# Nanobody substitutions against a beech zinc-binding domain-containing protein

The target was a reverse transcriptase zinc-binding domain-containing protein from European beech (Fagus sylvatica), and the sequence used may be just one domain of it. The site comprised several helical stretches and a loop.

Target sequence: MEDRNHLFFKCSFSSRIWKYIMGLCLASSVPDNWDLLLEWGIKNLKGRSFRATLCKIAWWATVYHLWQQRNARLHAGEMKLEENIIKAIRRDVRAKMEAVKAPASILHQTLCNNWNILLCTF

Starting nanobody: QVQLVESGGGLVQPGGRLRLSCAASGFISSINSMQWYRQSPGTERELVAAILIRTGPADYGDSVKGRFTISRDNAKTTVYLEMNSLKPEDTATYYCSALGEYRQYWGRGTQVTVSS

In silico complex, binder last:
């Protein structure tokens, strides 16, 4: 039974959402296989930087919402459903990142703009 | 509903200069930021530069900082990548990308080759 790879990478709906969310993290060209993605995450998202924290939270939120959607078996147009899932992911990420402070930088400003997070610098 | 067309790639000698352009068309009012990425065969695509379209701040990958400059036109429909002091390791396909509220859009890419 295909589970994680099918959820994220073989379903075009889920893959579009995943790629968009990683693009918001400025992390394009992430692997499209679950085991390679875990290796990528260990290598590239080490530490407690604002970007690493943001990417890990976005990853978790995406897994959670895609799993929830699959279990709910909702009837909706894919375009509307896609936007609602993206809104939920962005809402959850923004809420968790709201209190996180980081040194002022162009990267920090860009990520906060991408995610509509109020800038919280030292 | 956004289309991106890159231009300006080509063959150049080490130390040379090139200017890439990425023209955006379609529903461009939804675009928050635009980026340049590059990819050589056998490597992962890497971020080269990003710009916030409406406000102008720009960010760069470490390998190009100080040599490359991203900018935009007054209409905010075209972004540029000014590439100076080009090195053989800058050889890649360069892709333009745009981030909107619900989609990321990609151009088809333009080839840059830095060779003697």
């Amino acid at each position: 039974m295909e589970d994680r790879n099918h959820l994220f990478f073989k379903c075009s709906f889920s893959s579009r959402i995943w790629k968009y969310i990683m693009g918001l993290c400025l992390a394009s060209s992430v692997p499209d296989n679950w085991d390679l993605l875990l290796e990528w995450g260990i290598k590239n998202l080490k530490g407690r930087s604002f970007r690493a924290t943001l990417c890990k939270i976005a990853w978790w939120a995406t897994v959670y919402h895609l799993w929830q959607q699959r279990n709910a078996r909702l009837h909706a147009g894919e375009m509307k459903l896609e936007e609602n899932i993206i809104k939920a992911i962005r809402r959850d990420v923004r809420a968790k990142m709201e209190a996180v402070k980081a040194p002022a930088s162009i990267l920090h400003q860009t990520l906060c703009n991408n995610w509509n997070i109020l800038l919280c610098t030292f | 509903q956004v289309q991106l067309v890159e231009s300006g790639g080509g063959l150049v000698q080490p130390g040379g200069r090139l200017r890439l352009s990425c023209a955006a068309s379609g529903f461009i009012s939804s675009i928050n930021s635009m980026q340049w990425y590059r990819q050589s065969p056998g490597t992962e695509r890497e971020l080269v530069a990003a710009i916030l379209i409406r406000t102008g701040p720009a960010d760069y990958g470490d390998s190009v900082k100080g040599r490359f400059t991203i900018s935009r036109d007054n209409a905010k429909t075209t972004v540029y990548l000014e590439m100076n002091s080009l090195k053989p390791e800058d050889t890649a396909t360069y892709y333009c990308s745009a981030l909107g509220e619900y989609r990321q859009y990609w151009g088809r890419g333009t080839q840059v080759t830095v060779s003697s």

Residues are numbered sequentially along each chain, without an antibody numbering scheme. Each step was made on the best design so far. All structures and outcomes were computed, with the effect of each change inferred from a predicted interface and never measured.

## Step 1: p.Asp59Asn/p.Leu99Phe

The nanobody's Asp59, in CDR2, lay against target Ile106 and Leu107, while Leu99, in CDR3, covered target Tyr20, Gly23 and Leu24. Predicted affinity increased, and both substitutions were carried forward.

Asn59 touched target Ile106 and Gln109, and Phe99 kept the leucine's partners while also reaching Asn114. Elsewhere, the nanobody's Ser33 lost its hydrogen bond to target Asn114. Removing a charge beside hydrophobic residues may have helped, as may the larger ring, but neither was tested alone.

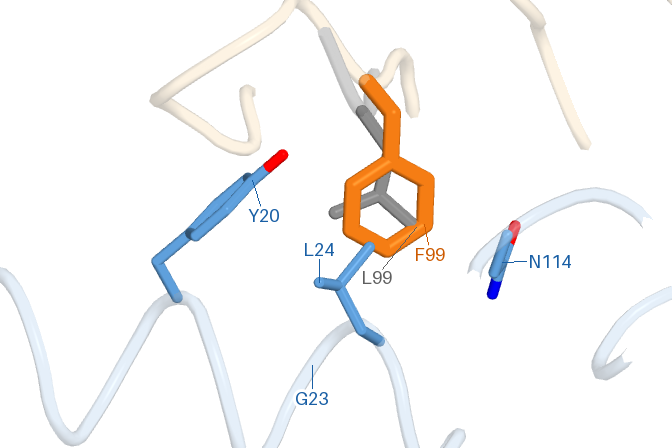
The p.Leu99Phe substitution with target Tyr20, Gly23, Leu24 and Asn114, showing the old side chain in gray, the new in orange and target residues in blue. Only one of the repeated predictions is pictured each time, with dashes for its possible hydrogen bonds; the text counts only contacts that most of the models share.

## Step 2: p.Ser33Asn/p.Phe99Leu

Ser33 in CDR1 now only grazed target Asn114, and Phe99 sat on target Tyr20, Gly23, Leu24 and Asn114. This variant ranked higher and became the best design so far.

In a shifted pose, Asn33 hydrogen-bonded to target Asn114, and the restored Leu99 resumed its original contacts. The nanobody's Asn32 and Gln35 gained hydrogen bonds to target Asn113 and the Gly23 backbone, respectively. The longer amide at 33 plausibly bridged a gap that serine could not, though the return to leucine may also have contributed.

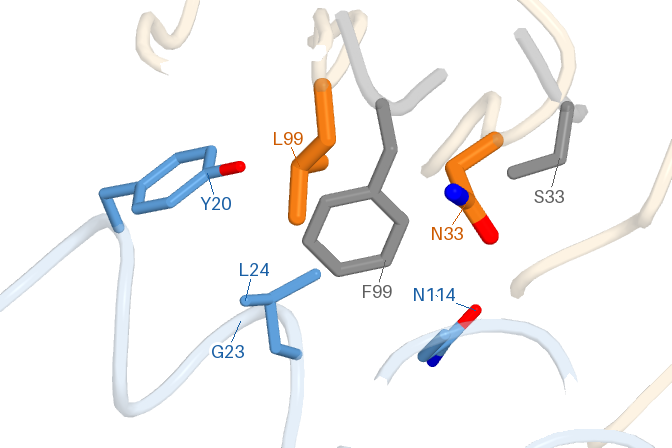
The p.Ser33Asn/p.Phe99Leu pair with target Tyr20, Gly23, Leu24 and Asn114.

## Step 3: p.Ala58Ser/p.Tyr102Leu

Ala58 in CDR2 brushed target Ile106, and Tyr102 in CDR3 rested on target Glu83, Ile86 and Lys87. By the model, the variant was far less likely to bind, and it was dropped.

No reliable pose emerged. Losing the broad tyrosine ring seemed the likelier cause, since Ala58 made so little contact.

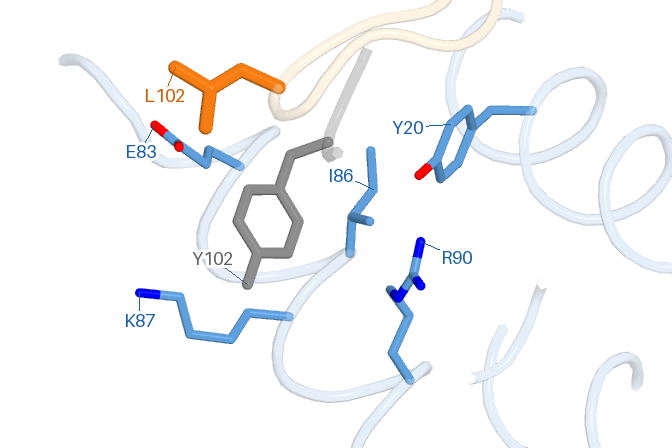
The p.Tyr102Leu substitution with target Glu83, Ile86, Lys87 and Arg90.

## Step 4: p.Asn59Pro/p.Arg103Leu

Asn59 now contacted target Leu26 and Leu107 and hydrogen-bonded to Thr110, whereas Arg103 in CDR3 hardly reached target Tyr20. Predicted affinity decreased sharply, so neither substitution was kept.

The nanobody shifted, placing Pro59 against target Ile106 and Gln109, while Leu103 stayed marginal. The hydrogen bonds from nanobody residues 32, 35 and 59 disappeared. Proline cannot donate a hydrogen bond and restricts the backbone, which may explain the shift.

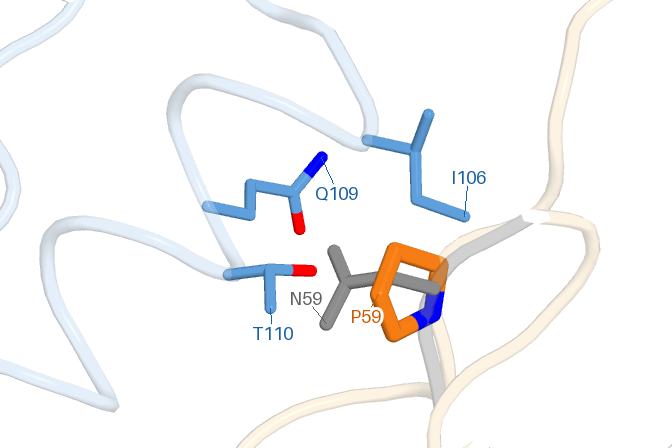
The p.Asn59Pro substitution with target Ile106, Gln109 and Thr110.

## Step 5: p.Gly100Arg

Gly100 in CDR3 hydrogen-bonded through its backbone to target Tyr20. Arginine here ranked far lower and was discarded.

The model could not place the nanobody with confidence. Glycine permits tight turns and close backbone approaches, and a long, charged side chain may have prevented either.

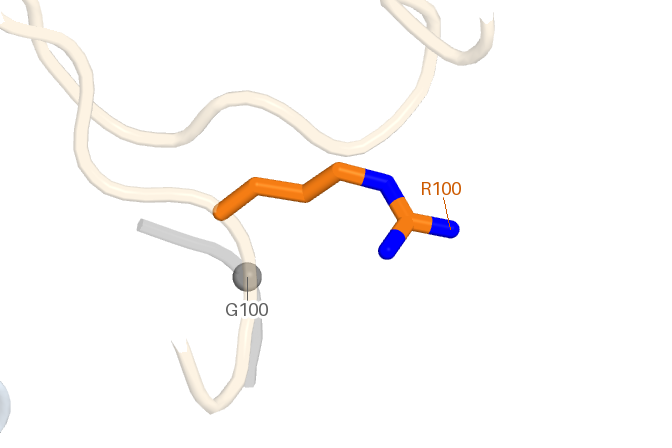
The p.Gly100Arg substitution, with no target residue near enough to be drawn.

## Step 6: p.Leu52Tyr/p.Glu101Ile

Leu52 in CDR2 lay on target Thr110 and Asn113, and the backbone of Glu101 in CDR3 hydrogen-bonded to target Tyr20 and Arg90. A steep decrease in predicted affinity ruled the pair out.

The binding mode became uncertain. Tyrosine may have crowded the target helix, or the branched isoleucine may have disturbed the CDR3 backbone.

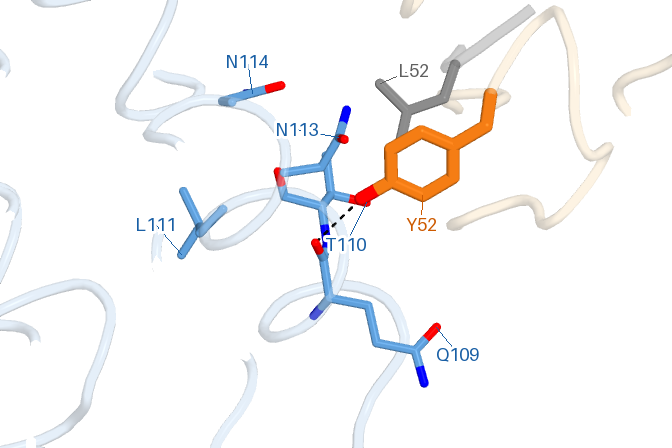
The p.Leu52Tyr substitution with target Gln109, Thr110, Asn113 and Asn114.

## Step 7: p.Pro57Lys/p.Ala58Lys

In CDR2, Pro57 skimmed target Ile106 and Thr110, and Ala58 skimmed Ile106. The double lysine variant was much less likely to bind, by the model, and was set aside.

It had no dependable pose. Such light contacts did not explain the loss, but removing proline could have loosened the loop, and adjacent charges may have suited the hydrophobic Ile106 poorly.

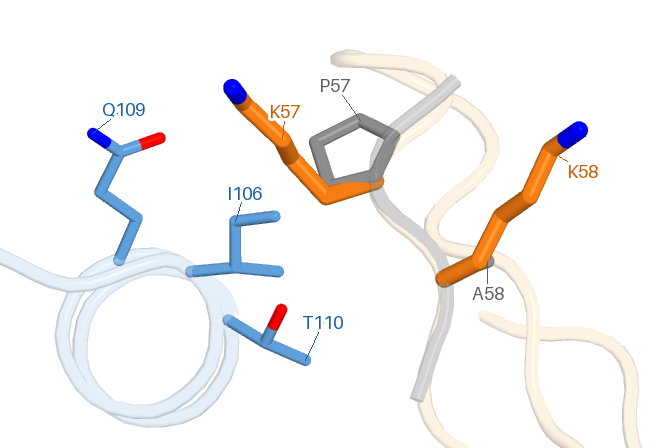
The p.Pro57Lys/p.Ala58Lys pair with target Ile106, Gln109 and Thr110.

## Step 8: p.Asn33Tyr/p.Arg103Leu

The nanobody's Asn33 held its hydrogen bond to target Asn114, while Arg103 lay at the fringe of target Tyr20. The result ranked far below the best design so far.

No convincing complex was predicted. A bulky ring probably could not reproduce the compact amide pairing, although Leu103, shared with step 4, could also have been responsible.

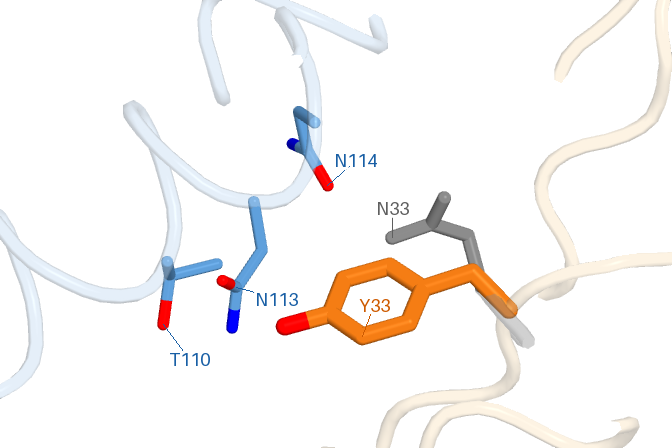
The p.Asn33Tyr substitution with target Thr110, Asn113 and Asn114.

## Step 9: p.Met34Thr/p.Asn59Asp

Met34 in CDR1 had no consistent target contact, and Asn59 met target Leu26, Leu107 and Thr110. Predicted affinity decreased greatly, and the pair was not retained.

The pose was unresolved. Aspartate restored a charge beside the target's leucines, but the starting design had docked with it, so threonine at the usually inward-facing position 34 may have mattered too.

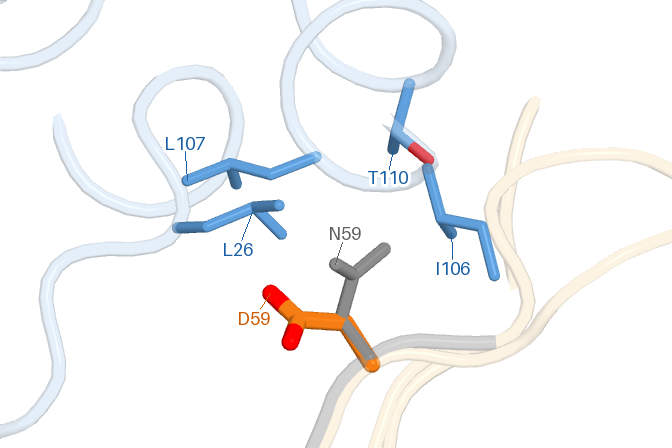
The p.Asn59Asp substitution with target Leu26, Ile106, Leu107 and Thr110.

## Step 10: p.Tyr102Arg

The nanobody's Tyr102 spanned target Glu83, Ile86 and Lys87. With arginine in its place, the model judged binding far less likely, and tyrosine stayed.

No trustworthy pose remained. This single substitution suggested that the ring's packing mattered more than any possible salt bridge to Glu83. Target Lys87 and Arg90 may also have repelled the new charge.

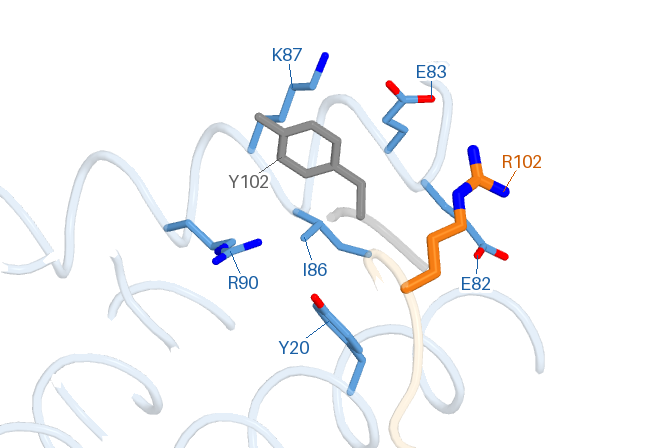
The p.Tyr102Arg substitution with target Glu83, Ile86, Lys87 and Arg90.

## Step 11: p.Leu99Gln/p.Tyr102Asp

In CDR3, Leu99 covered target Tyr20, Gly23 and Leu24, and Tyr102 covered target Glu83, Ile86 and Lys87. This combination ranked much lower and was abandoned.

The model found no firm placement. Both substitutions put polar groups on hydrophobic surface, and aspartate may additionally have been repelled by Glu83.

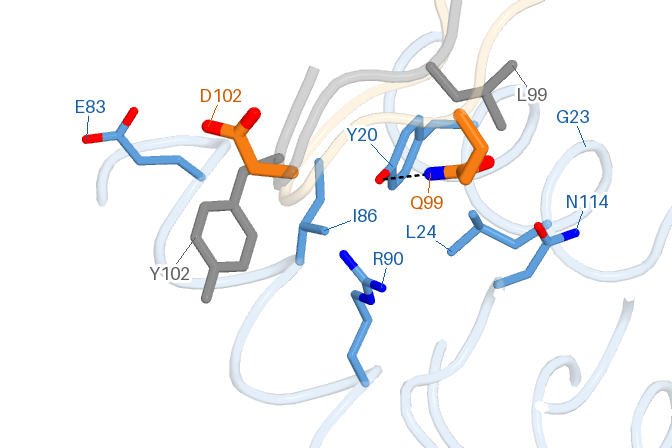
The p.Leu99Gln/p.Tyr102Asp pair with target Tyr20, Leu24, Glu83 and Ile86.

## Step 12: p.Leu52Asn/p.Glu101Leu

The nanobody's Leu52 touched target Thr110 and Asn113, while Glu101 made backbone hydrogen bonds to target Tyr20 and Arg90. Predicted affinity decreased heavily, leaving the best design so far unchanged.

Docking was again uncertain. Leucine could in principle make the same backbone bonds, so the cost may have come from losing a negative charge near Arg90, or from poorer packing at 52.

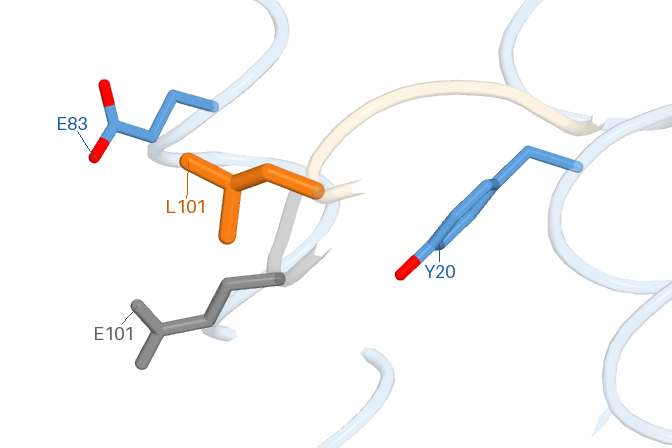
The p.Glu101Leu substitution with target Tyr20 and Glu83.

## Step 13: p.Met34Val

The nanobody's Met34 made no lasting contact with the target. The valine variant ranked lower and was not kept.

Val34 also stayed clear of the target, yet the pose moved. The nanobody's Asn32 lost its hydrogen bond to target Asn113, and Gln35 switched from the target's Gly23 backbone to Asn114. The effect was presumably indirect, with methionine supporting CDR1 from within the fold.

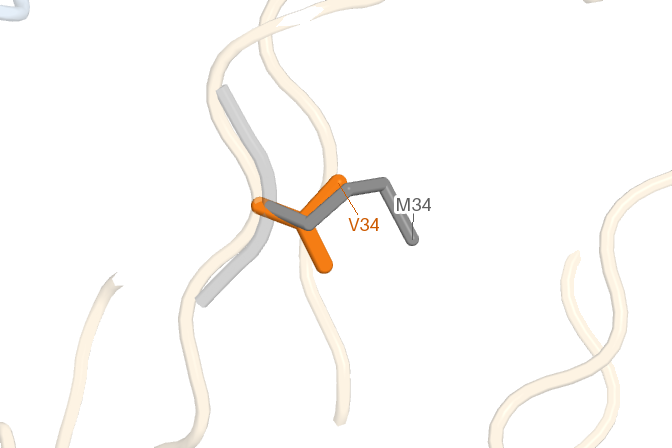
The p.Met34Val substitution, with no target residue close enough to appear.

## Step 14: p.Gln35Ser/p.Leu52His

Gln35 in CDR1 hydrogen-bonded to the backbone of target Gly23, and Leu52 leaned on target Thr110 and Asn113. By the model, binding became far less likely, and both were left as they had been.

The prediction gave no clear pose. Serine was probably too short to reach Gly23, though histidine's share of the loss was unknown.

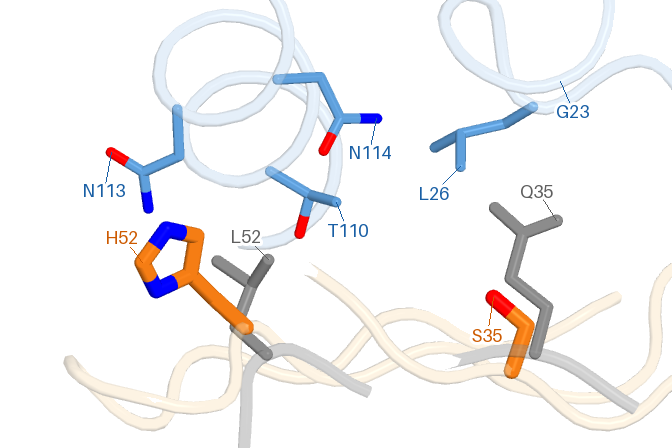
The p.Gln35Ser/p.Leu52His pair with target Gly23, Thr110, Asn113 and Asn114.

## Step 15: p.Leu52Arg/p.Asn59Asp

Both CDR2 residues met target Thr110, with Leu52 also touching Asn113 and Asn59 also touching Leu26 and Leu107. The pair ranked far lower and went no further.

No confident arrangement was found. Burying charges against this uncharged patch was likely costly, whichever contributed more.

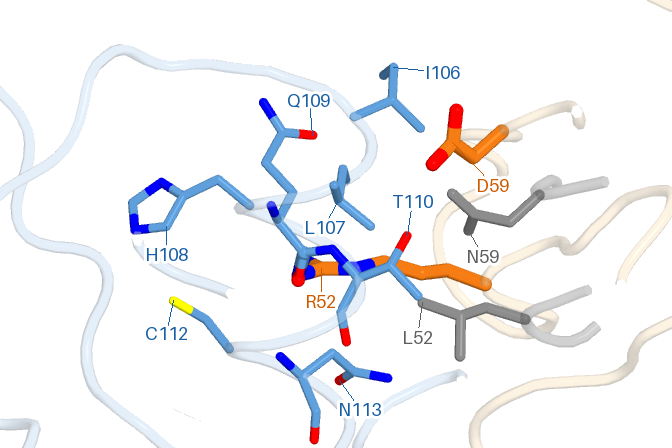
The p.Leu52Arg/p.Asn59Asp pair with target Ile106, Leu107, Thr110 and Asn113.

## Step 16: p.Ala50Gly/p.Tyr102Leu

Ala50 in CDR2 just reached target Leu26, and Tyr102 lay across target Glu83, Ile86 and Lys87. The decrease in predicted affinity was large, and the variant was dropped.

As in step 3, a design with Leu102 had no reliable pose. The repeat pointed to the missing ring, although glycine could also have destabilized its strand.

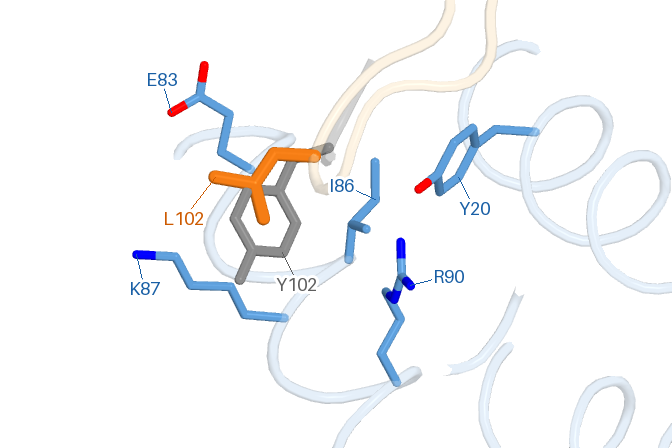
The p.Tyr102Leu substitution with target Tyr20, Glu83, Ile86 and Lys87.

## Step 17: p.Leu99Ala

The nanobody's Leu99 sat against target Tyr20, Gly23 and Leu24. Alanine made binding much less likely, by the model, so leucine remained.

The complex lost its defined pose. Since both leucine and phenylalanine had docked here, the patch appeared to need hydrophobic bulk that a methyl group could not supply.

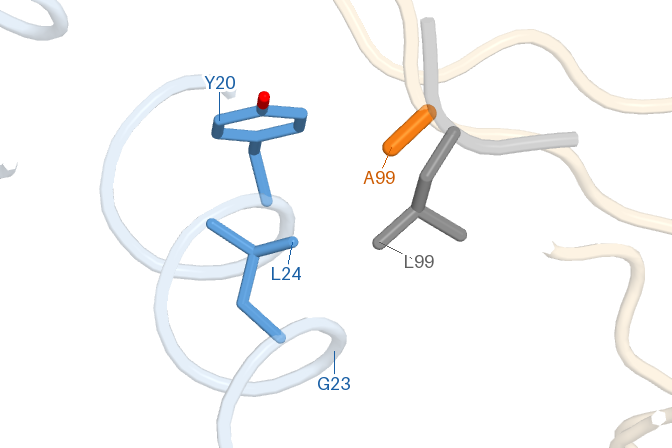
The p.Leu99Ala substitution with target Tyr20, Gly23 and Leu24.

## Step 18: p.Leu52Glu/p.Ala58Tyr

In CDR2, Leu52 contacted target Thr110 and Asn113, and Ala58 glanced off target Ile106. This variant ranked lower and was discarded.

Glu52 kept both contacts and added a hydrogen bond to Asn113, while Tyr58 reached target Leu26. However, the pose shifted, and the nanobody's Asn32 and Gln35 lost their hydrogen bonds. The local gains apparently did not repay the changed fit.

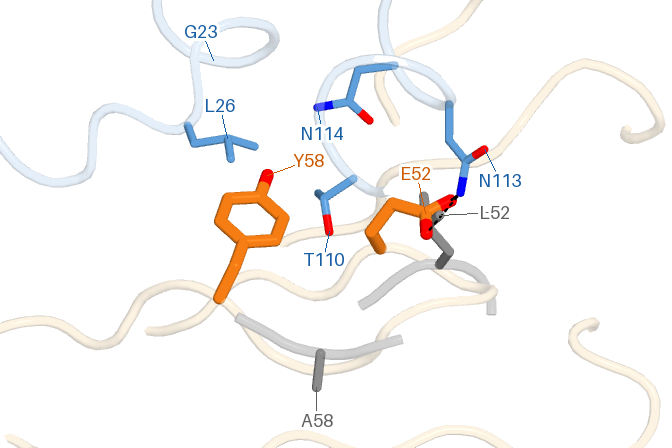
The p.Leu52Glu/p.Ala58Tyr pair with target Leu26, Thr110, Asn113 and Asn114.

## Step 19: p.Asn32Phe

Asn32 in CDR1 hydrogen-bonded to target Asn113. With phenylalanine there, predicted affinity increased, and the substitution was kept.

Phe32 gave up that bond and settled against target Leu24 and Asn114. Covering more of the hydrophobic patch beside the nanobody's Leu99 was probably worth more than the polar contact. The gain came despite framework Glu44 now lying near the like-charged target Asp32.

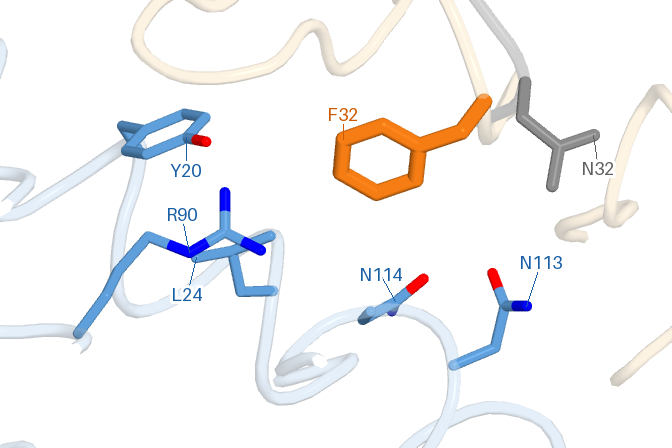
The p.Asn32Phe substitution with target Tyr20, Leu24, Asn113 and Asn114.

## The resulting design

The best design overall carried p.Asn32Phe/p.Ser33Asn/p.Asp59Asn. It ranked far higher than the starting nanobody, with a confidently predicted interface.

Final nanobody: QVQLVESGGGLVQPGGRLRLSCAASGFISSIFNMQWYRQSPGTERELVAAILIRTGPANYGDSVKGRFTISRDNAKTTVYLEMNSLKPEDTATYYCSALGEYRQYWGRGTQVTVSS

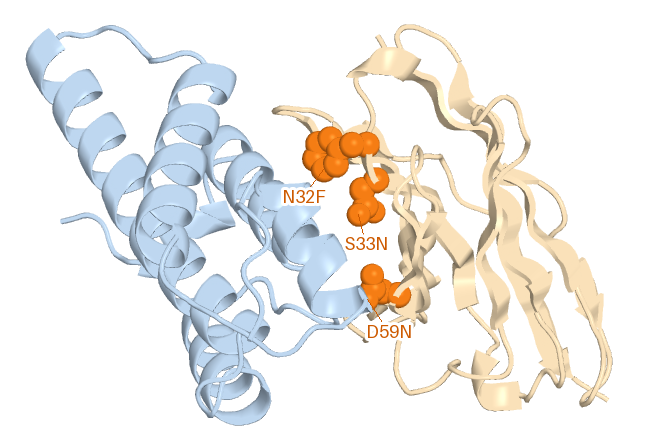
The whole final complex, with the target in pale blue, the nanobody in pale orange and side chains that differ from the start as orange spheres.

## What the predictions favored

The predictions favored hydrophobic cover over target Tyr20 and Leu24, supplied by the nanobody's Leu99 and Phe32, and a tyrosine at 102 against target Glu83 and Ile86. Glycine was preferred at 100, where it and Glu101 offered backbone hydrogen bonds to target Tyr20, with Glu101 also engaging Arg90.

Neutral amides appeared to suit the polar contacts, pairing nanobody Asn33 with target Asn114, Gln35 with the Gly23 backbone and Asn59 with Thr110. Leucine remained the choice at 52, beside target Thr110 and Asn113. These preferences came from paired substitutions and were less certain. Framework Glu44, Arg45 and Leu47 lined the target loop from Leu26 to Pro31, but were never varied.

The clearest things to avoid were shrinking Leu99, placing arginine at 100 or 102, and replacing Met34, which seemed to matter without touching the target. Added charges in CDR2 also accompanied lower predicted affinity each time they were tried.